Recognition of a Deinococcus DUF3052 protein by an antibody Fv

The starting design is an antibody Fv that sits against a helix and neighbouring strands of a DUF3052 domain-containing protein from Deinococcus. All structures and outcomes here are computed, and none has been confirmed by experiment.

Target sequence: MHLKPELRIQVFGEPQPTPEEHITGNTTADPDAVVAHAHNQQELEALLPDLRGAIKKNTLIWLLYPKGNKAFHRDTIHTFMRTQGLQGTSMISVDKIWSAMRFKMLD

Starting design: VH: EVQLVESGGGLVQPGGSLRLSCAASGFTVSDYYMHWVRQAPGKGLEWVGWIDVEYDTINYADSVKGRFTISADTSKNTAYLQMNSLRAEDTAVYYCARAIIVGSDDGSLYNYLAYWGQGTLVTVSS VL: DIQMTQSPSSLSASVGDRVTITCRASQDVGSYLAWYQQKPGKAPKLLIYSASTLQSGVPSRFSGSGSGTDFTLTISSLQPEDFATYYCQQDYDKPLTFGQGTKVEIK

The predicted pose of the binder on its target:
Amino acid sequence: MHLKPELRIQVFGEPQPTPEEHITGNTTADPDAVVAHAHNQQELEALLPDLRGAIKKNTLIWLLYPKGNKAFHRDTIHTFMRTQGLQGTSMISVDKIWSAMRFKMLD
Amino acid sequence: EVQLVESGGGLVQPGGSLRLSCAASGFTVSDYYMHWVRQAPGKGLEWVGWIDVEYDTINYADSVKGRFTISADTSKNTAYLQMNSLRAEDTAVYYCARAIIVGSDDGSLYNYLAYWGQGTLVTVSS
Amino acid sequence: DIQMTQSPSSLSASVGDRVTITCRASQDVGSYLAWYQQKPGKAPKLLIYSASTLQSGVPSRFSGSGSGTDFTLTISSLQPEDFATYYCQQDYDKPLTFGQGTKVEIK
Repeated sequence: MHLKPELRIQVFGEPQPTPEEHITGNTTADPDAVVAHAHNQQELEALLPDLRGAIKKNTLIWLLYPKGNKAFHRDTIHTFMRTQGLQGTSMISVDKIWSAMRFKMLD
Repeated sequence: EVQLVESGGGLVQPGGSLRLSCAASGFTVSDYYMHWVRQAPGKGLEWVGWIDVEYDTINYADSVKGRFTISADTSKNTAYLQMNSLRAEDTAVYYCARAIIVGSDDGSLYNYLAYWGQGTLVTVSS
Repeated sequence: DIQMTQSPSSLSASVGDRVTITCRASQDVGSYLAWYQQKPGKAPKLLIYSASTLQSGVPSRFSGSGSGTDFTLTISSLQPEDFATYYCQQDYDKPLTFGQGTKVEIK
């Protein structure tokens, strides 16, 4: 994820357990980056309206999601987020529990 | 047509350095992950790392972290592997590779490596 | 790291034989698995991705099956050009990891 310290970061969701690379938000308006956390599809859907209100074309977007959930994983998240106008552009391992997917807004 | 051409391999002493190049054609390196994979003589494949040039994201295997640096020059459409503090166990053929596009993915979410260069041999020997 | 273990390490078979190679992951990797063919002095060639999807241009005698931890590559009728070493590779998590390879020799 390697977010620069000078970025204005807005955080969504409550990661339990806490990821090794835990990002603390420093803004609630006009972020340069958003870092969202969802354990399942229901949590993702719940945070999405507020996330959409925070992002613009060039906003850096990361979603953390837990490994090992057969109902909520890389394929299901990417397919769903595309229906919401968000294209997955990167997927990384955060730690033994959490993966992260990066998104951009579709044109 | 997608092509990848590695260069820069050779013989180097332990503790030495080499820089490998991967010249790409048929696609823009900023649109895809560029992977480095190595194969020691008579051994299997080992992933070294990748770079996402567009989003400035780089990952390394633990075995090379701190010694190897992956970079790219978009004006030359070329990826690089800078290898420092080389050890005998780094002796291998080094490949650069790019993944297939899977479904509506833009080439970044899946790492099924369809495009490979010919490889360049690095020999680290006293 | 996810360890990938192939069986057998080598085999000899005749043209026309059915050949089966197995790959076992040290943890559940879903269907995020590829198979590669490598001939001496050449780069690997992608055969199968997503466990069972045949790459374009690959002969239909190659097939892949399995999910989770146990995967199989099958060559239904071995041809002279199929003598090579075969590798599985998981794409569930970073680092990407490969099996140790299976060498197929034509008897």

Binder residues carry H: or L: for the heavy or light chain, and target residues have no prefix. Numbering is sequential along each chain rather than by an antibody scheme. The heavy chain covers the strand around T89, S90 and I92, with H:L109 lodged between H78 and M101. The light chain gathers around R74 and D75 and forms salt bridges with K67 and K70. This design serves as the current lead until another outperforms it.

Introduced into CDR-H3, H:L109I has no appreciable effect on predicted binding. Isoleucine keeps leucine's backbone hydrogen bond to R74 and its packing against H78, G88, S90 and M101, while also touching R74, T89 and M91. The site seems to accept either hydrophobic isomer, and leucine stays.

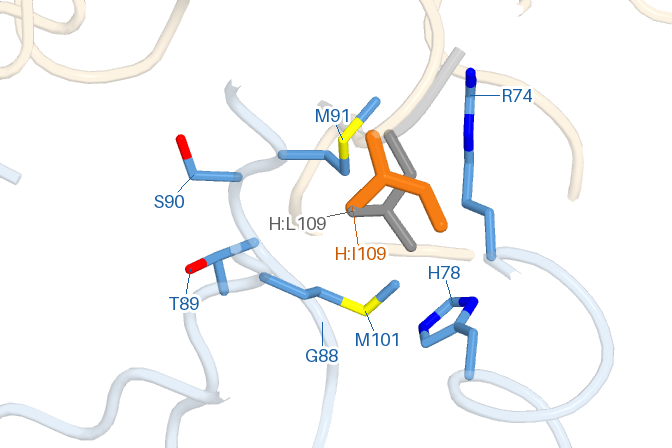
H:L109I beside R74, H78, S90 and M101, with the old side chain gray, the new one orange and target residues blue. Here and below, any dashes link polar atoms that lie close in one sampled model; some don't hold up in repeat predictions, and the text doesn't count them.

With H:Y55L in CDR-H2, the modelled complex is about as tight as with the current lead. Leucine rests against R102 as tyrosine does, suggesting that this contact needs no aromatic ring. The mutation is set aside.

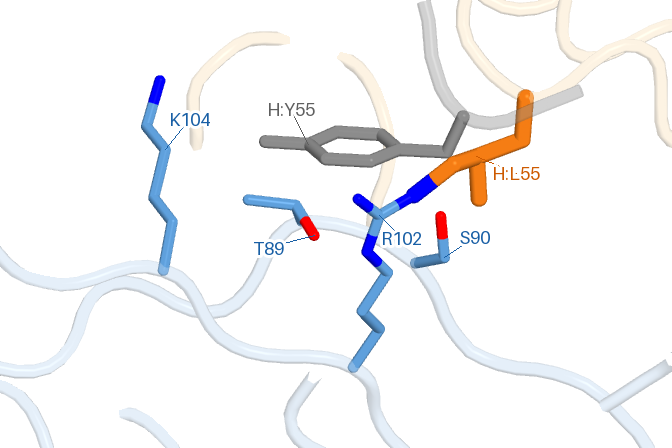
H:Y55L with T89, S90, R102 and K104.

For H:S108L in CDR-H3, predicted affinity stays level. The serine hydroxyl's bond to the T89 backbone gives way to one between the two backbones. Nearby, H:D105 gains a hydrogen bond to Q87 while H:D106 loses its salt bridge with K104. These exchanges may cancel, and serine is retained.

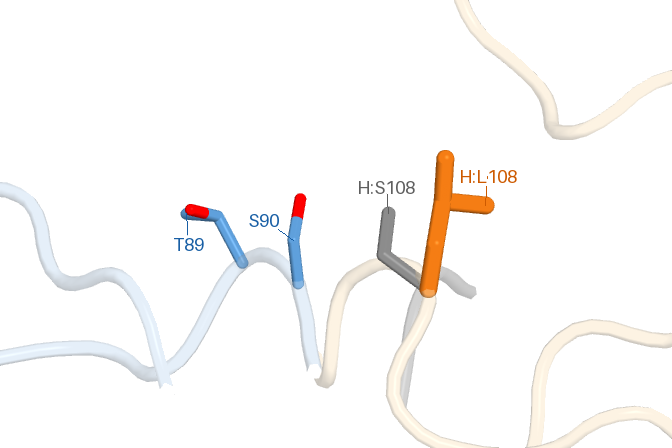
H:S108L with T89 and S90.

L:Y32W, in CDR-L1, is computed to be neutral for binding. Tryptophan still lies against R74 and D75 and donates a hydrogen bond to D75, but it packs on H73 where tyrosine hydrogen-bonds to it. Either ring with a polar donor appears adequate, so tyrosine remains.

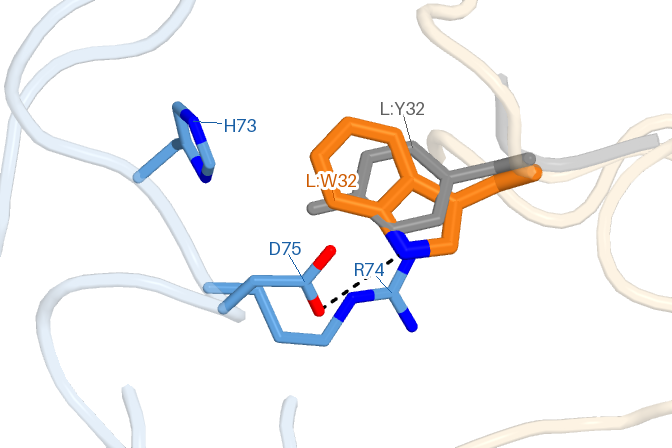
L:Y32W with H73, R74 and D75.

In this model, L:G30R appears to leave the binder better at binding the target. Glycine at this CDR-L1 position has no lasting contact, whereas arginine lies along H73 and D75 and forms a salt bridge with D75. That new charge pair apparently outweighs several losses, including the salt bridge from L:D28 to K70. This design becomes the current lead.

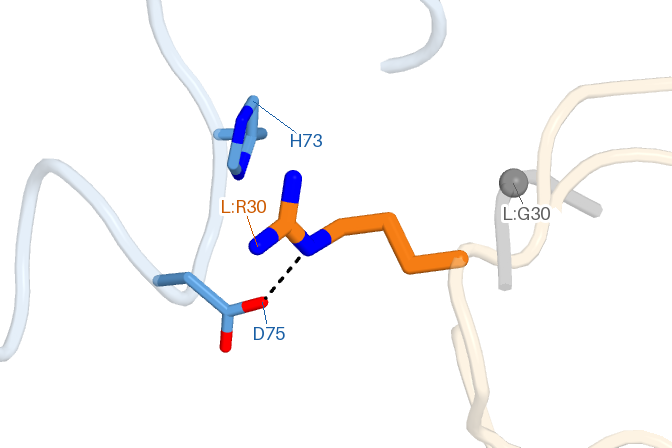
L:G30R with H73 and D75.

All told, the design combining H:T57V and H:D105P is expected to bind more strongly. In CDR-H2, valine keeps threonine's contact with W62 and also reaches S90. In CDR-H3, aspartate only grazes H78 and R82, while proline packs against R82 and hydrogen-bonds to Q87 through its backbone. A more hydrophobic contact and a stiffer loop are both plausible contributors, but their shares cannot be separated. Both mutations are carried forward.

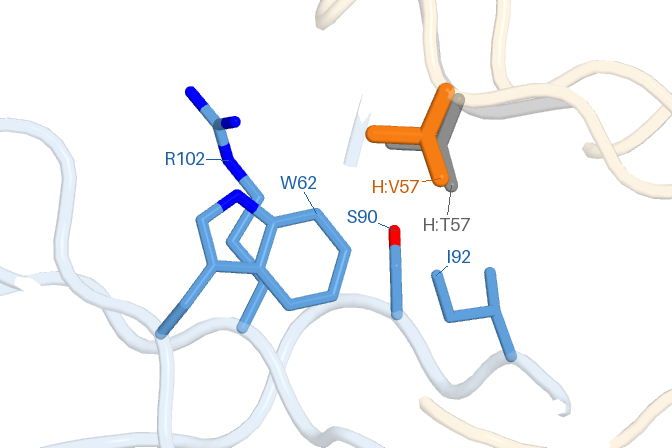
H:T57V with W62, S90, I92 and R102.

When introduced into CDR-L3, L:Y92V severely impairs predicted binding. Tyrosine packs against R74 and holds it with a backbone hydrogen bond, whereas valine loses the bond and merely brushes R74 and M91. L:R30 also stops packing on D75 and sits near the like charge of R74. The β-branched residue may disturb the local backbone fit, and it is discarded.

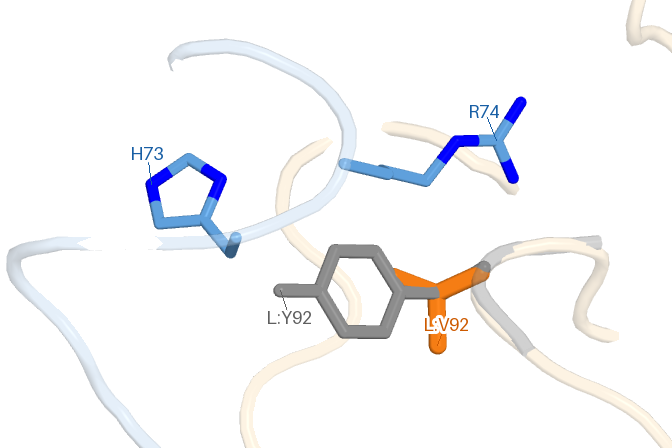
L:Y92V with H73 and R74.

The complex bearing H:P105L is predicted to be much looser than with the current lead. Leucine keeps neither the R82 packing nor the Q87 bond, and farther away H:N59 loses its hold on I92 and S93. The binder seems to settle differently on the target, and proline stays.

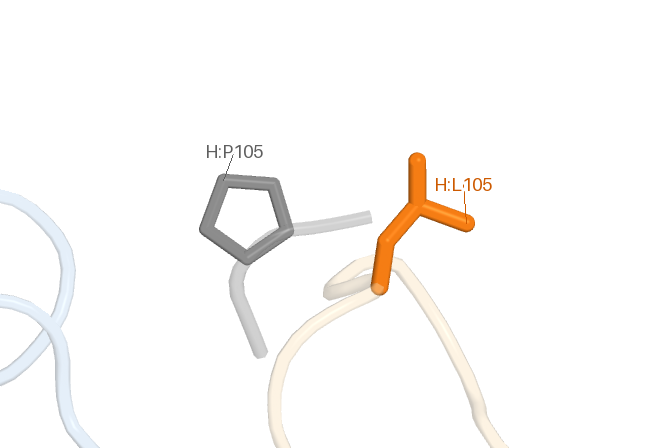
H:P105L, with the old binder laid onto the new pose and no target residue close enough to draw.

With H:N59T in CDR-H2, computed affinity falls sharply. Asparagine packs on I92 and hydrogen-bonds to the S93 backbone, which the shorter threonine apparently cannot reach. The salt bridge from framework residue H:D62 to K96 also disappears, and new contacts elsewhere do not compensate. Asparagine is kept.

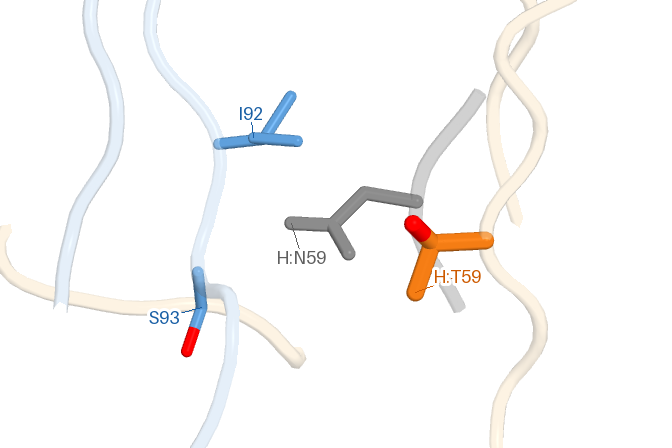
H:N59T with I92 and S93.

H:D52G, also in CDR-H2, is a large predicted loss for binding. Aspartate accepts a hydrogen bond from S90 in the current lead, and glycine has no side chain to replace it. H:Y33 now packs against S90, but this seems a poor substitute for a polar partner. The mutation is dropped.

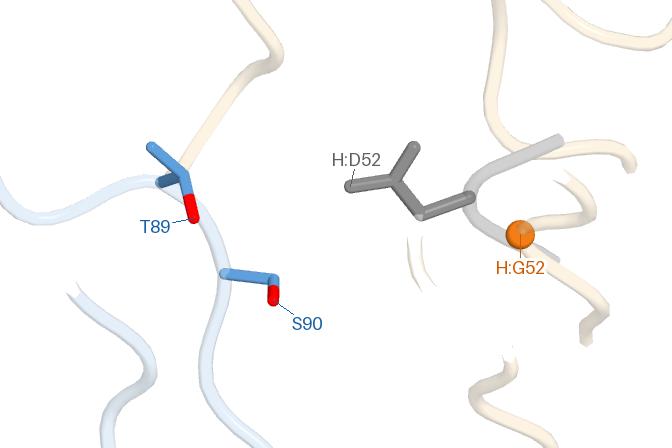
H:D52G with T89 and S90.

In this model, H:P105L together with L:Y92D leaves the binder no better or worse at binding. Leucine again makes no stable contact, while aspartate preserves the backbone bond to R74 without tyrosine's packing. Since H:P105L alone is so costly, L:Y92D appears to offset it. A negative charge near R74 could help, but no new salt bridge appears, and the contacts do not explain the recovery. Neither mutation is adopted.

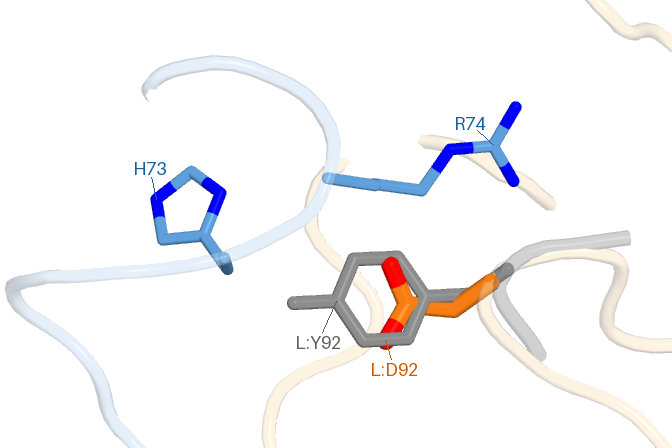
L:Y92D with H73 and R74.

Overall, the L:R30Y design is expected to bind far more weakly. Tyrosine lacks the positive charge that pairs arginine with D75, which is a plausible cause. The model cannot place this complex reliably, however, so the new contacts are unknown. Arginine remains.

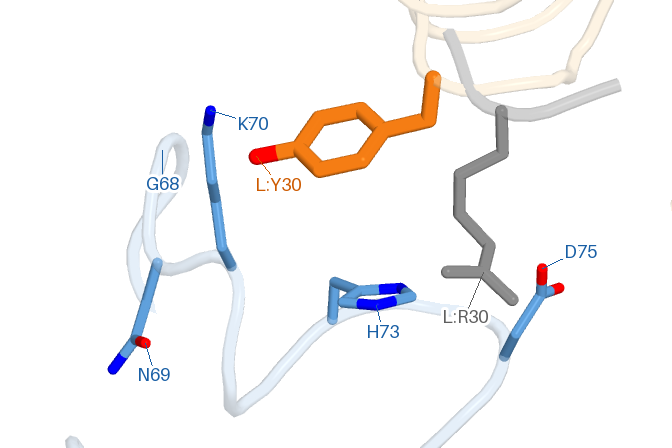
L:R30Y with G68, K70, H73 and D75.

Introduced together, H:Y33S and L:Y92L greatly impair modelled binding. In CDR-H1, tyrosine hydrogen-bonds to the T89 backbone, while the much smaller serine makes no lasting contact. Leucine retains the backbone bond to R74 but gives up the packing. Either mutation or both could be responsible, and both are set aside.

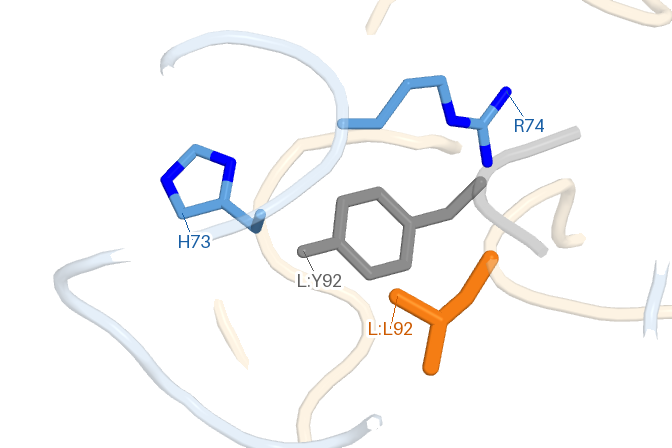
L:Y92L with H73 and R74.

With H:Y55H, the predicted complex is tighter than with the current lead. Histidine keeps tyrosine's packing against T89 and R102 and adds a hydrogen bond from its own backbone to R102. The smaller ring may let the loop approach more closely, though size is probably not the whole explanation, since leucine brings no gain in the earlier design. Histidine is carried forward.

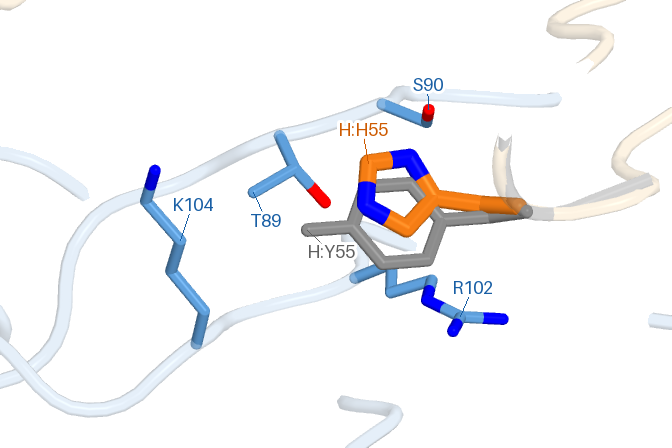
H:Y55H with T89, S90, R102 and K104.

For H:W50F in CDR-H2, computed affinity rises. Tryptophan in the current lead rests on S90, whereas phenylalanine rests on I92. A compact nonpolar ring against an aliphatic side chain is plausibly the better match, and this design becomes the current lead.

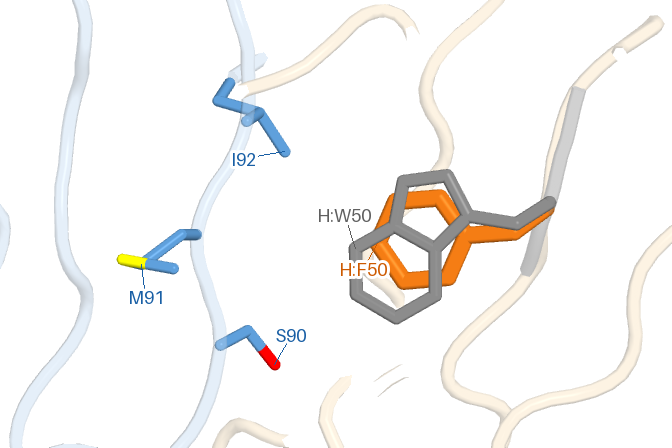
H:W50F with S90, M91 and I92.

H:D52W is predicted to be a major loss for binding. Tryptophan packs against T89 and S90 but forfeits aspartate's hydrogen bond to S90, and H:H55 loses contact with T89. Glycine and tryptophan both lose that bond despite their opposite sizes, which suggests that the polar pairing is what matters. Aspartate stays.

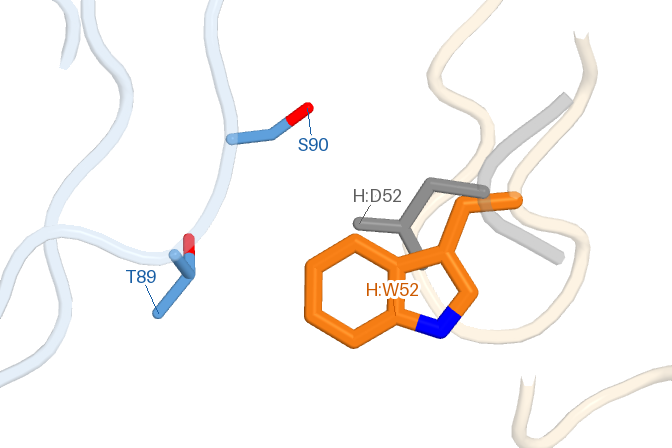
H:D52W with T89 and S90.

The best design carries L:G30R, H:W50F, H:Y55H, H:T57V and H:D105P. Its predicted binding is far better than that of the starting design, and its interface is modelled with confidence.

Final design: VH: EVQLVESGGGLVQPGGSLRLSCAASGFTVSDYYMHWVRQAPGKGLEWVGFIDVEHDVINYADSVKGRFTISADTSKNTAYLQMNSLRAEDTAVYYCARAIIVGSPDGSLYNYLAYWGQGTLVTVSS VL: DIQMTQSPSSLSASVGDRVTITCRASQDVRSYLAWYQQKPGKAPKLLIYSASTLQSGVPSRFSGSGSGTDFTLTISSLQPEDFATYYCQQDYDKPLTFGQGTKVEIK

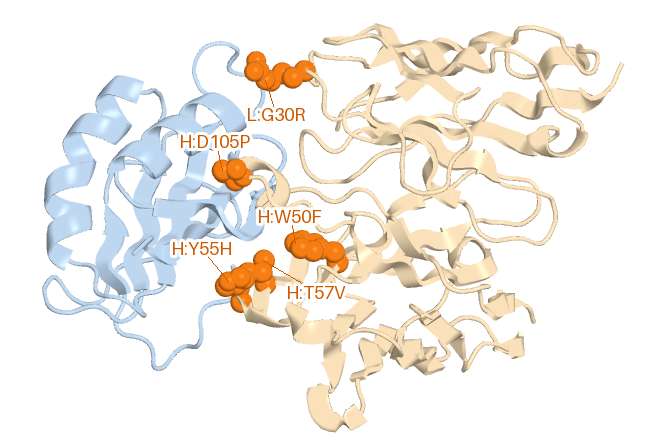
The final complex, with the target pale blue, the binder pale orange and side chains that differ from the start as orange spheres.

At the target's helix, the predictions favor a positive side chain at L:30 to pair with D75, beside an aromatic hydrogen-bond donor at L:32. They also favor keeping the backbone bond from L:92 to R74, with tyrosine the best-supported residue there. In CDR-H3, leucine or isoleucine suits H:109 between H78 and M101, and proline suits H:105 against R82, although its value depends on the rest of the binder.

Along the strands, the predictions favor precise polar partners, with aspartate at H:52 for S90 and asparagine at H:59 for the S93 backbone. Compact side chains fit around them: phenylalanine at H:50 on I92, histidine at H:55 on R102 and, tested only alongside the proline, valine at H:57 on W62. The predictions argue against removing the charge at L:30, placing valine at L:92, introducing leucine alone at H:105, shortening H:59, or trading the hydrogen bond at H:52 for either bulk or empty space.